Engineer: The target is a lambda repressor-like DNA-binding protein, or one domain of it: MQTLAEIIKEYRSEHNLSLREFSNLCGVSHTYIDKIEKNRDPRNGKAVEPTLDMLEKMSFGLNLTLKELLTKLGKIQPNTQQDDELLKKVNSKEDNEVNELINRLASLDSDDKNAIKKMIDNAYYKAVNTKKE

The starting nanobody, numbered sequentially along its chain, is: QVQLQESGGGLVQPGGSLRLSCAASGSISGILTIGWYRQAPGKQREQVATINSRGMTMYADSVKGRFTISRDNAKNTVYLQMNSLKPEDTAVYYCNAFSKDSRGRYVESWGQGTQVTVSS

Predicted complex (target, then binder):
Amino acid sequence: MQTLAEIIKEYRSEHNLSLREFSNLCGVSHTYIDKIEKNRDPRNGKAVEPTLDMLEKMSFGLNLTLKELLTKLGKIQPNTQQDDELLKKVNSKEDNEVNELINRLASLDSDDKNAIKKMIDNAYYKAVNTKKE
Amino acid sequence: QVQLQESGGGLVQPGGSLRLSCAASGSISGILTIGWYRQAPGKQREQVATINSRGMTMYADSVKGRFTISRDNAKNTVYLQMNSLKPEDTAVYYCNAFSKDSRGRYVESWGQGTQVTVSS
Repeated sequence: MQTLAEIIKEYRSEHNLSLREFSNLCGVSHTYIDKIEKNRDPRNGKAVEPTLDMLEKMSFGLNLTLKELLTKLGKIQPNTQQDDELLKKVNSKEDNEVNELINRLASLDSDDKNAIKKMIDNAYYKAVNTKKE
Repeated sequence: QVQLQESGGGLVQPGGSLRLSCAASGSISGILTIGWYRQAPGKQREQVATINSRGMTMYADSVKGRFTISRDNAKNTVYLQMNSLKPEDTAVYYCNAFSKDSRGRYVESWGQGTQVTVSS
């Protein structure tokens, strides 16, 4: 599990985004993002506690759903073991194309989702068995 | 580079509707967000509605429930449906795109703007 500061810093570094550029993507002030990354309100020295509205804005800038962000923060639990495996793939910094596919899959109804899962499982098992030969 | 062309502005009575269009061209594969900002005379430019690469939307509180952003990927065009217009919505509306170029650099692109005027 990660802190919000870690998630934002990692995303900005991975995408070579300045603080101002990231704040513009979120629609949040760069001063507020700076407070989050420092994990301290300079006025009182306490940790910054974003509202759900602010987390939703930051999730938009991170290209994550609010559910995905809250899961990364450890605020909610994944629903299934399949969701756990998808979440681990979403946490991969090296595979943005896979992350986009996982996000699209998450928006499908359950019948379509299950059909695609079966196709992925079949292809995966074939690839693993071929590799060992 | 991304090029943006707005259309659909005009004069409308309070309670009326307009639909703005923003056609994107050029290096469009790198667009991360595209959407609408507005600037009233004597005020700062403000975000109105934005859509990202996953199709998620973000709206200013003042327009939630009245404005709807949508995207037509086949036409590379973003629309802003503006319903229940108020005099306070009077502004120049700008299309904005934030994109990553082929070298991985971030570029912000703006259209020239289209005037929306809401008056009785």

Where does it sit?

Analyst: On a mostly helical surface. Binder CDR2 meets target F60 and the N63 to T65 loop, CDR1 touches target L25 and F60, and CDR3 lies against target H15, L17, E21 and L25. These structures and binding effects may be plausible, but all are computed rather than measured.

Engineer: Take S53->Y + M58->L in CDR2. S53 hydrogen-bonds to target N63, and M58 packs against target C26 and F60.

Analyst: The mutant underperforms the starting design in silico. No reliable pose emerges. Tyrosine may be too bulky to replace serine beside target N63, but the two effects can't be separated.

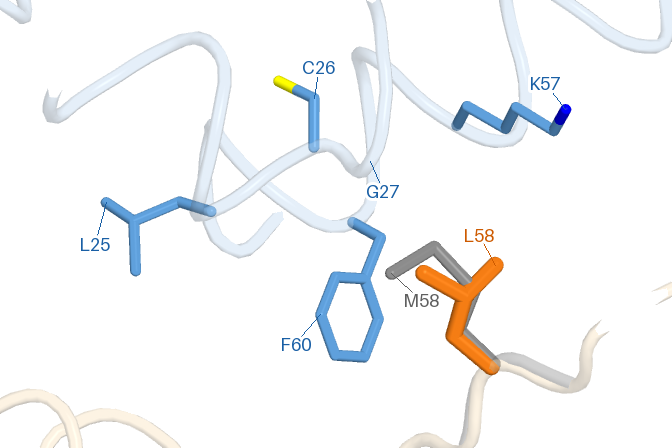
M58->L overlaid on the earlier pose near target C26 and F60, with the old side chain gray, the new one orange and target residues blue. The close-ups each come from a single predicted structure, whose polar contacts are dashed; the discussion ignores those that don't recur across predictions.

Engineer: What about R54->N alone? This CDR2 arginine rests on target N63, hydrogen-bonds to its backbone and forms a salt bridge with target E68.

Analyst: Predicted affinity is lower. The placement is uncertain, but asparagine is short and neutral, so it may lack the reach to cover that loop.

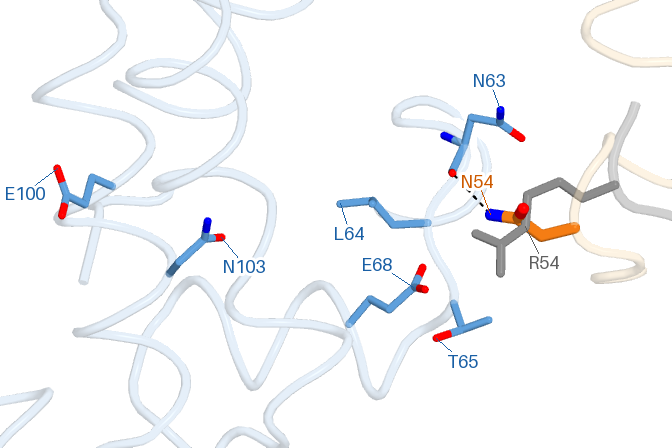
R54->N beside target N63, T65 and E68.

Engineer: And N52->S + R54->Q + F98->Q? Besides R54, that replaces CDR2's N52, which hydrogen-bonds to target N63 and the F60 backbone, and CDR3's F98, which packs against target L17, E21 and L25.

Analyst: The combination is predicted to be harmless but no improvement, so the starting design stays. S52 keeps the bond to target N63, while Q54 only packs there, without the salt bridge. Q98 touches target N24 and hydrogen-bonds to the L25 backbone, and binder M58 gains contact with target K57. Gains may offset losses, and the salt bridge looks dispensable in this combination.

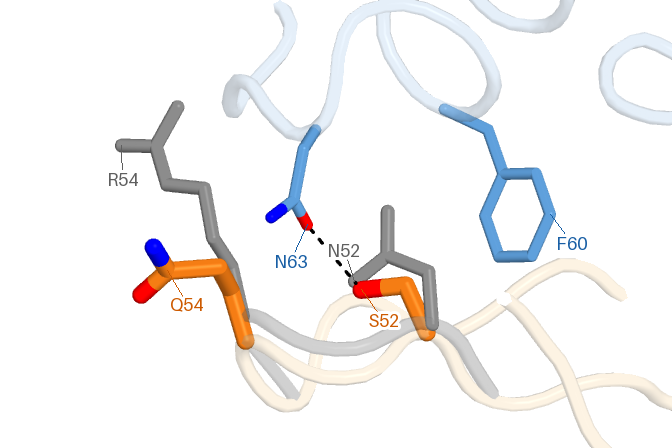
R54->Q + N52->S near target F60 and N63, with the old binder superposed.

Engineer: Consider T33->V + S53->V + R54->N + F98->M. T33 in CDR1 lies against target L25 and F60; the others contact the target's N63 region and L25 patch.

Analyst: They are predicted to diminish binding. With no dependable model the cause is unclear, though R54->N is already unfavorable alone.

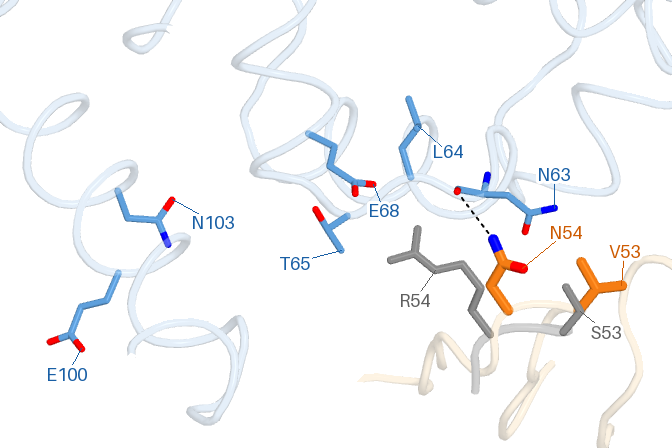
R54->N + S53->V near target N63, L64 and E68.

Engineer: Does M58->Y suit the spot against target C26 and F60?

Analyst: It is predicted to be harmful. The pose is unresolved, but a rigid, broad ring may fit there less easily than flexible methionine.

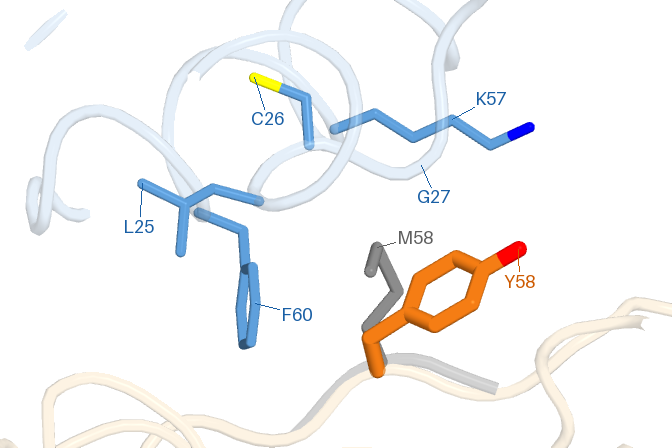
M58->Y overlaid on the earlier pose near target C26, K57 and F60.

Engineer: How about T33->S + S53->G + T57->S + Y106->L? T33 and S53 touch target F60 and N63 respectively, and CDR2's T57 grazes F60. CDR3's Y106 lies on target L17 and E21 and hydrogen-bonds to the H15 backbone.

Analyst: Predicted affinity is about unchanged, and the mutant isn't kept. Its pose is too uncertain to explain why four smaller side chains are tolerated.

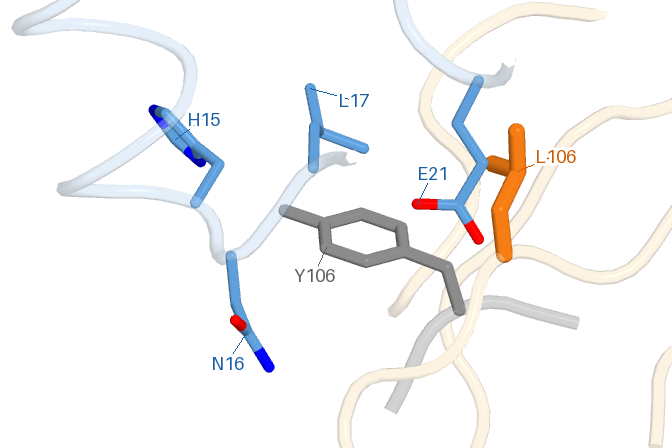
Y106->L beside target H15, L17 and E21.

Engineer: Suppose N52->L + R54->F replaces two residues that hydrogen-bond at target N63.

Analyst: That underperforms in silico. There is no trustworthy pose, but neither new side chain can make those bonds, which may leave the target's polar groups unsatisfied.

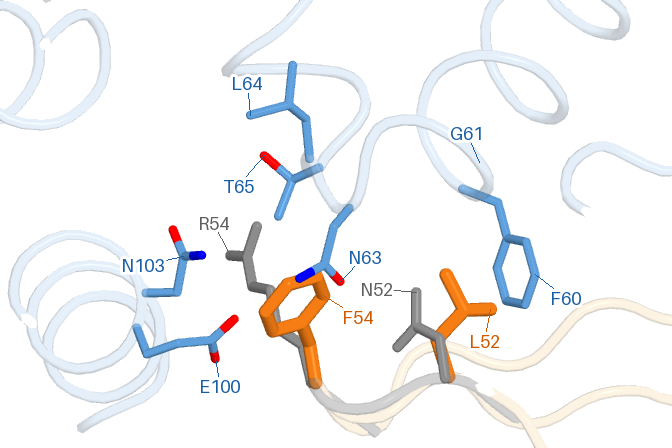
R54->F + N52->L overlaid on the earlier pose near target F60 and N63.

Engineer: What of T33->N + N52->W + R54->Q + T57->F, all at residues touching target F60 or N63?

Analyst: Predicted affinity drops, and the complex can't be modelled with confidence. Two added aromatics might crowd target F60, though no single mutation can be blamed.

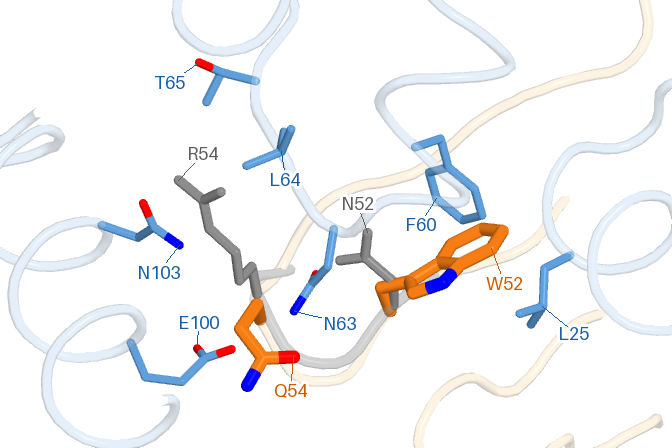
N52->W + R54->Q overlaid on the earlier pose near target F60 and N63.

Engineer: Now T33->A + M56->L + M58->L. T33 and M58 flank target F60, and CDR2's M56 spans target F60, N63, L64 and T65.

Analyst: This outperforms the start in silico and becomes the current lead. A33 keeps target F60, L56 covers target N63 to T65, and L58 lies against target K57 and F60. Compact nonpolar side chains may seat better around the ring, despite binder framework D61 now approaching the like-charged target D53. M58->L is evidently acceptable here, which casts suspicion on S53->Y in the first mutant.

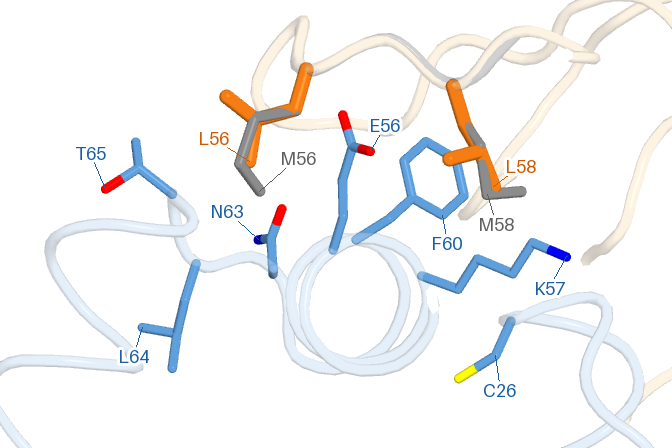
M56->L + M58->L near target K57, F60 and L64, with the old binder superposed.

Engineer: On that lead, what does T50->Y + S53->I + R54->K + L58->M do? T50 in CDR2 and L58 touch target F60, S53 now only brushes target N63, and R54 pairs with target E68.

Analyst: It is predicted to diminish binding sharply. No credible pose is available, so crowding from the larger residues at 50 and 53 is only a guess.

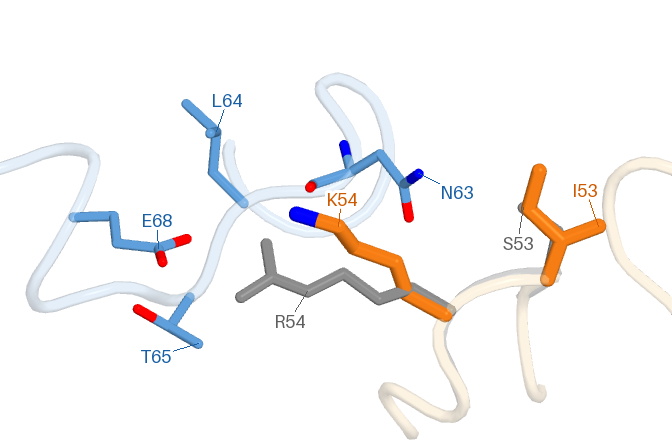
R54->K + S53->I overlaid on the earlier pose near target N63 and E68.

Engineer: And Y106->F? In the current lead, the tyrosine just packs against target L17 and E21.

Analyst: It is predicted to be helpful and is carried forward. F106 keeps both contacts, while binder K100 gains a hydrogen bond to the target's H15 backbone. The ring seems to be what counts, and dropping a hydroxyl with no target partner may make it cheaper to bury.

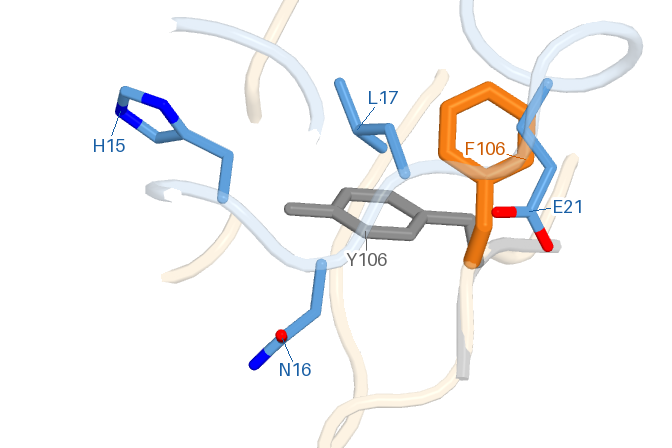
Y106->F beside target H15, L17 and E21.

Engineer: Take F98->Y + G104->R in CDR3. F98 now lies against target N24 and L25, while G104 makes no steady contact.

Analyst: Predicted affinity is higher, making this the current lead. Y98 keeps the same partners, and R104 lightly touches target E14, H15 and N16. A positive charge near E14 may help, but these contacts explain little and neither mutation is isolated.

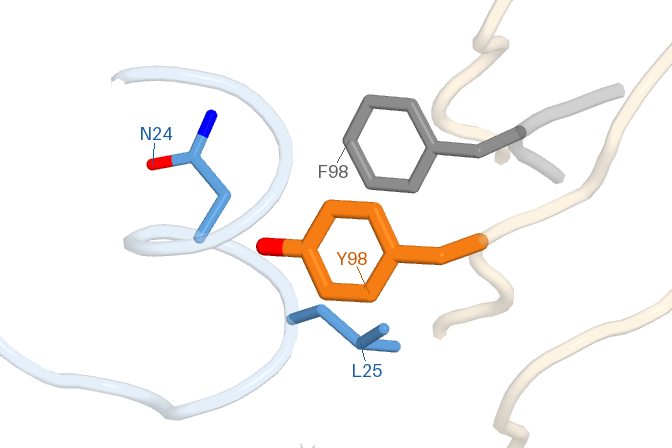
F98->Y against target N24 and L25.

Engineer: What about I51->D + R54->K? I51 in CDR2 skims target F60, and R54 still engages target N63 and E68.

Analyst: The pair is predicted to be very harmful. D51 still skims target F60. K54 keeps the salt bridge but loses the hydrogen bond to the target's N63 backbone, and binder L58 loses contact with target E56. Position 51 usually faces a nanobody's core, so a buried charge may unsettle CDR2, although lysine could contribute too.

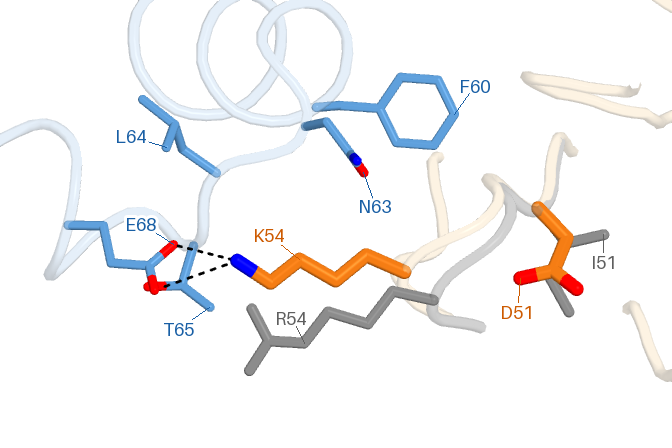
R54->K + I51->D near target F60, N63 and E68, with the old binder superposed.

Engineer: Consider T50->A + Y98->K + K100->L + D101->S. T50 touches target F60, and Y98 target N24 and L25. In CDR3, K100 rests on target L17 and hydrogen-bonds to the H15 and N16 backbones, while D101 has no stable partner.

Analyst: Together they are predicted to boost binding, and all four join the current lead. A50 stays on target F60, K98 adds a hydrogen bond to target N24, L100 rests on target H15, and S101 remains unengaged. Binder R104's backbone now bonds to target N16 and binder E108 to target N24, though binder L56 leaves target N63. The new CDR3 hydrogen bonds may underlie the gain.

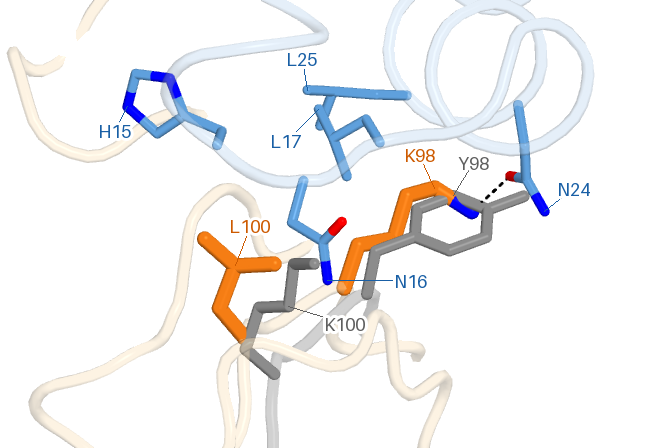
Y98->K + K100->L near target H15, N24 and L25.

Engineer: And I51->L, at that marginal contact with target F60?

Analyst: It is predicted to be harmless, with no real gain, and isn't adopted. L51 remains marginal, and binder R54 adds a hydrogen bond from its own backbone to target N63. Leucine presumably preserves isoleucine's hydrophobic role.

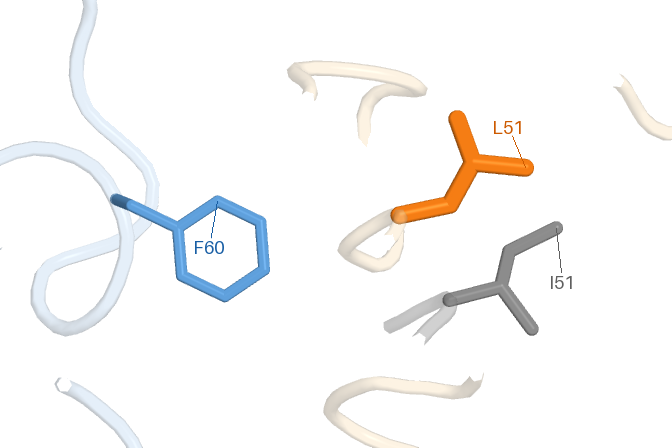
I51->L near target F60.

Engineer: How does S53->A + R54->T + L58->F + F106->L fare? S53 and R54 hydrogen-bond to target N63, L58 lies along target E56, K57 and F60, and F106 covers target L17, E21 and N24.

Analyst: Predicted affinity is far lower, and the pose is undetermined. A short residue at 54 and an aromatic at 58 both echo earlier unfavorable single mutations, so either could contribute.

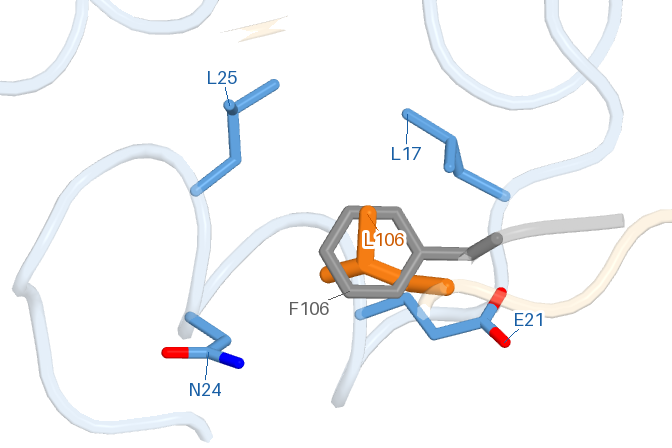
F106->L near target L17, E21 and N24.

Engineer: What about A33->Q + R104->P + F106->K? A33 touches target F60, R104 hydrogen-bonds to target E14's backbone and N16, and F106 covers the target's L17 patch.

Analyst: The mutant underperforms the current lead in silico. The pose shifts, and P104 and K106 have no steady target contact. Q33 hydrogen-bonds to the target's L25 backbone, and binder R105 engages target N16 and E21, but binder K98 loses its bond to target N24 and binder L100 leaves target H15. Proline lacks a backbone NH and lysine lacks a ring, so CDR3 probably loses its footing.

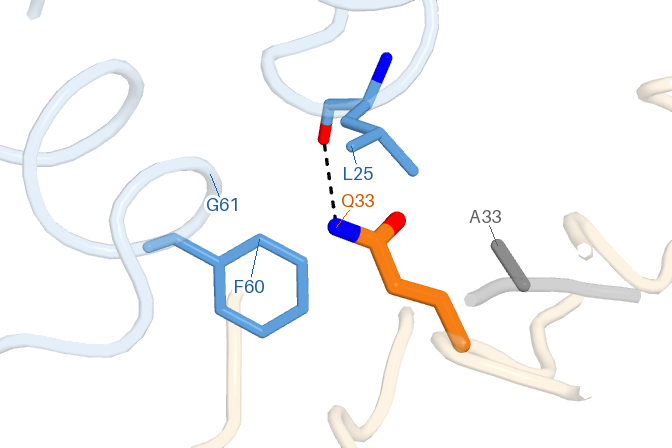
A33->Q near target L25 and F60.

Engineer: Which design comes out best?

Analyst: The one carrying T33->A + T50->A + M56->L + M58->L + F98->K + K100->L + D101->S + G104->R + Y106->F. Its predicted affinity is far higher than the start's, and its interface is confidently modelled: QVQLQESGGGLVQPGGSLRLSCAASGSISGILAIGWYRQAPGKQREQVAAINSRGLTLYADSVKGRFTISRDNAKNTVYLQMNSLKPEDTAVYYCNAKSLSSRRRFVESWGQGTQVTVSS

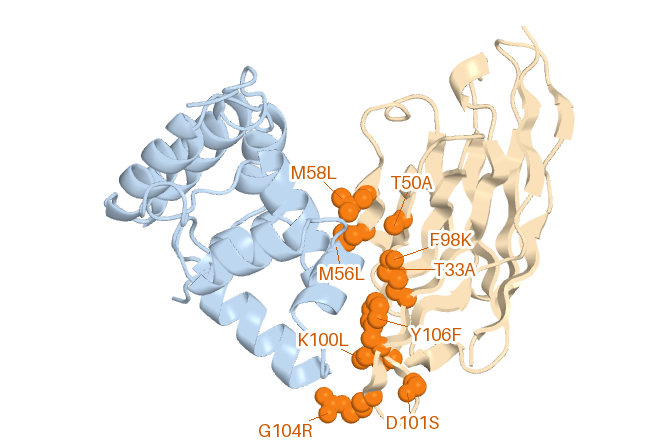
The final complex, with the target pale blue, the binder pale orange and side chains that differ from the start as orange spheres.

Engineer: So what does this target want from a binder?

Analyst: Around target F60, the predictions favor compact nonpolar side chains: binder A33, A50 and L58, with L56 on neighboring target L64 and T65. At target N63 they favor hydrogen bonding from binder N52, S53 and R54, the arginine also reaching target E68. In CDR3 they favor F106 over target L17 and E21, L100 on target H15, K98 and E108 bonding to target N24, and R104 at target E14 and N16. Most of these substitutions arrive in groups; only Y106->F improves the prediction in isolation.

The clearest things to avoid are tyrosine at binder position 58 and asparagine at 54. With less certainty, the predictions also disfavor bulky residues at 50, 52 and 53, a charge at 51, and losing both R104 and the ring at 106.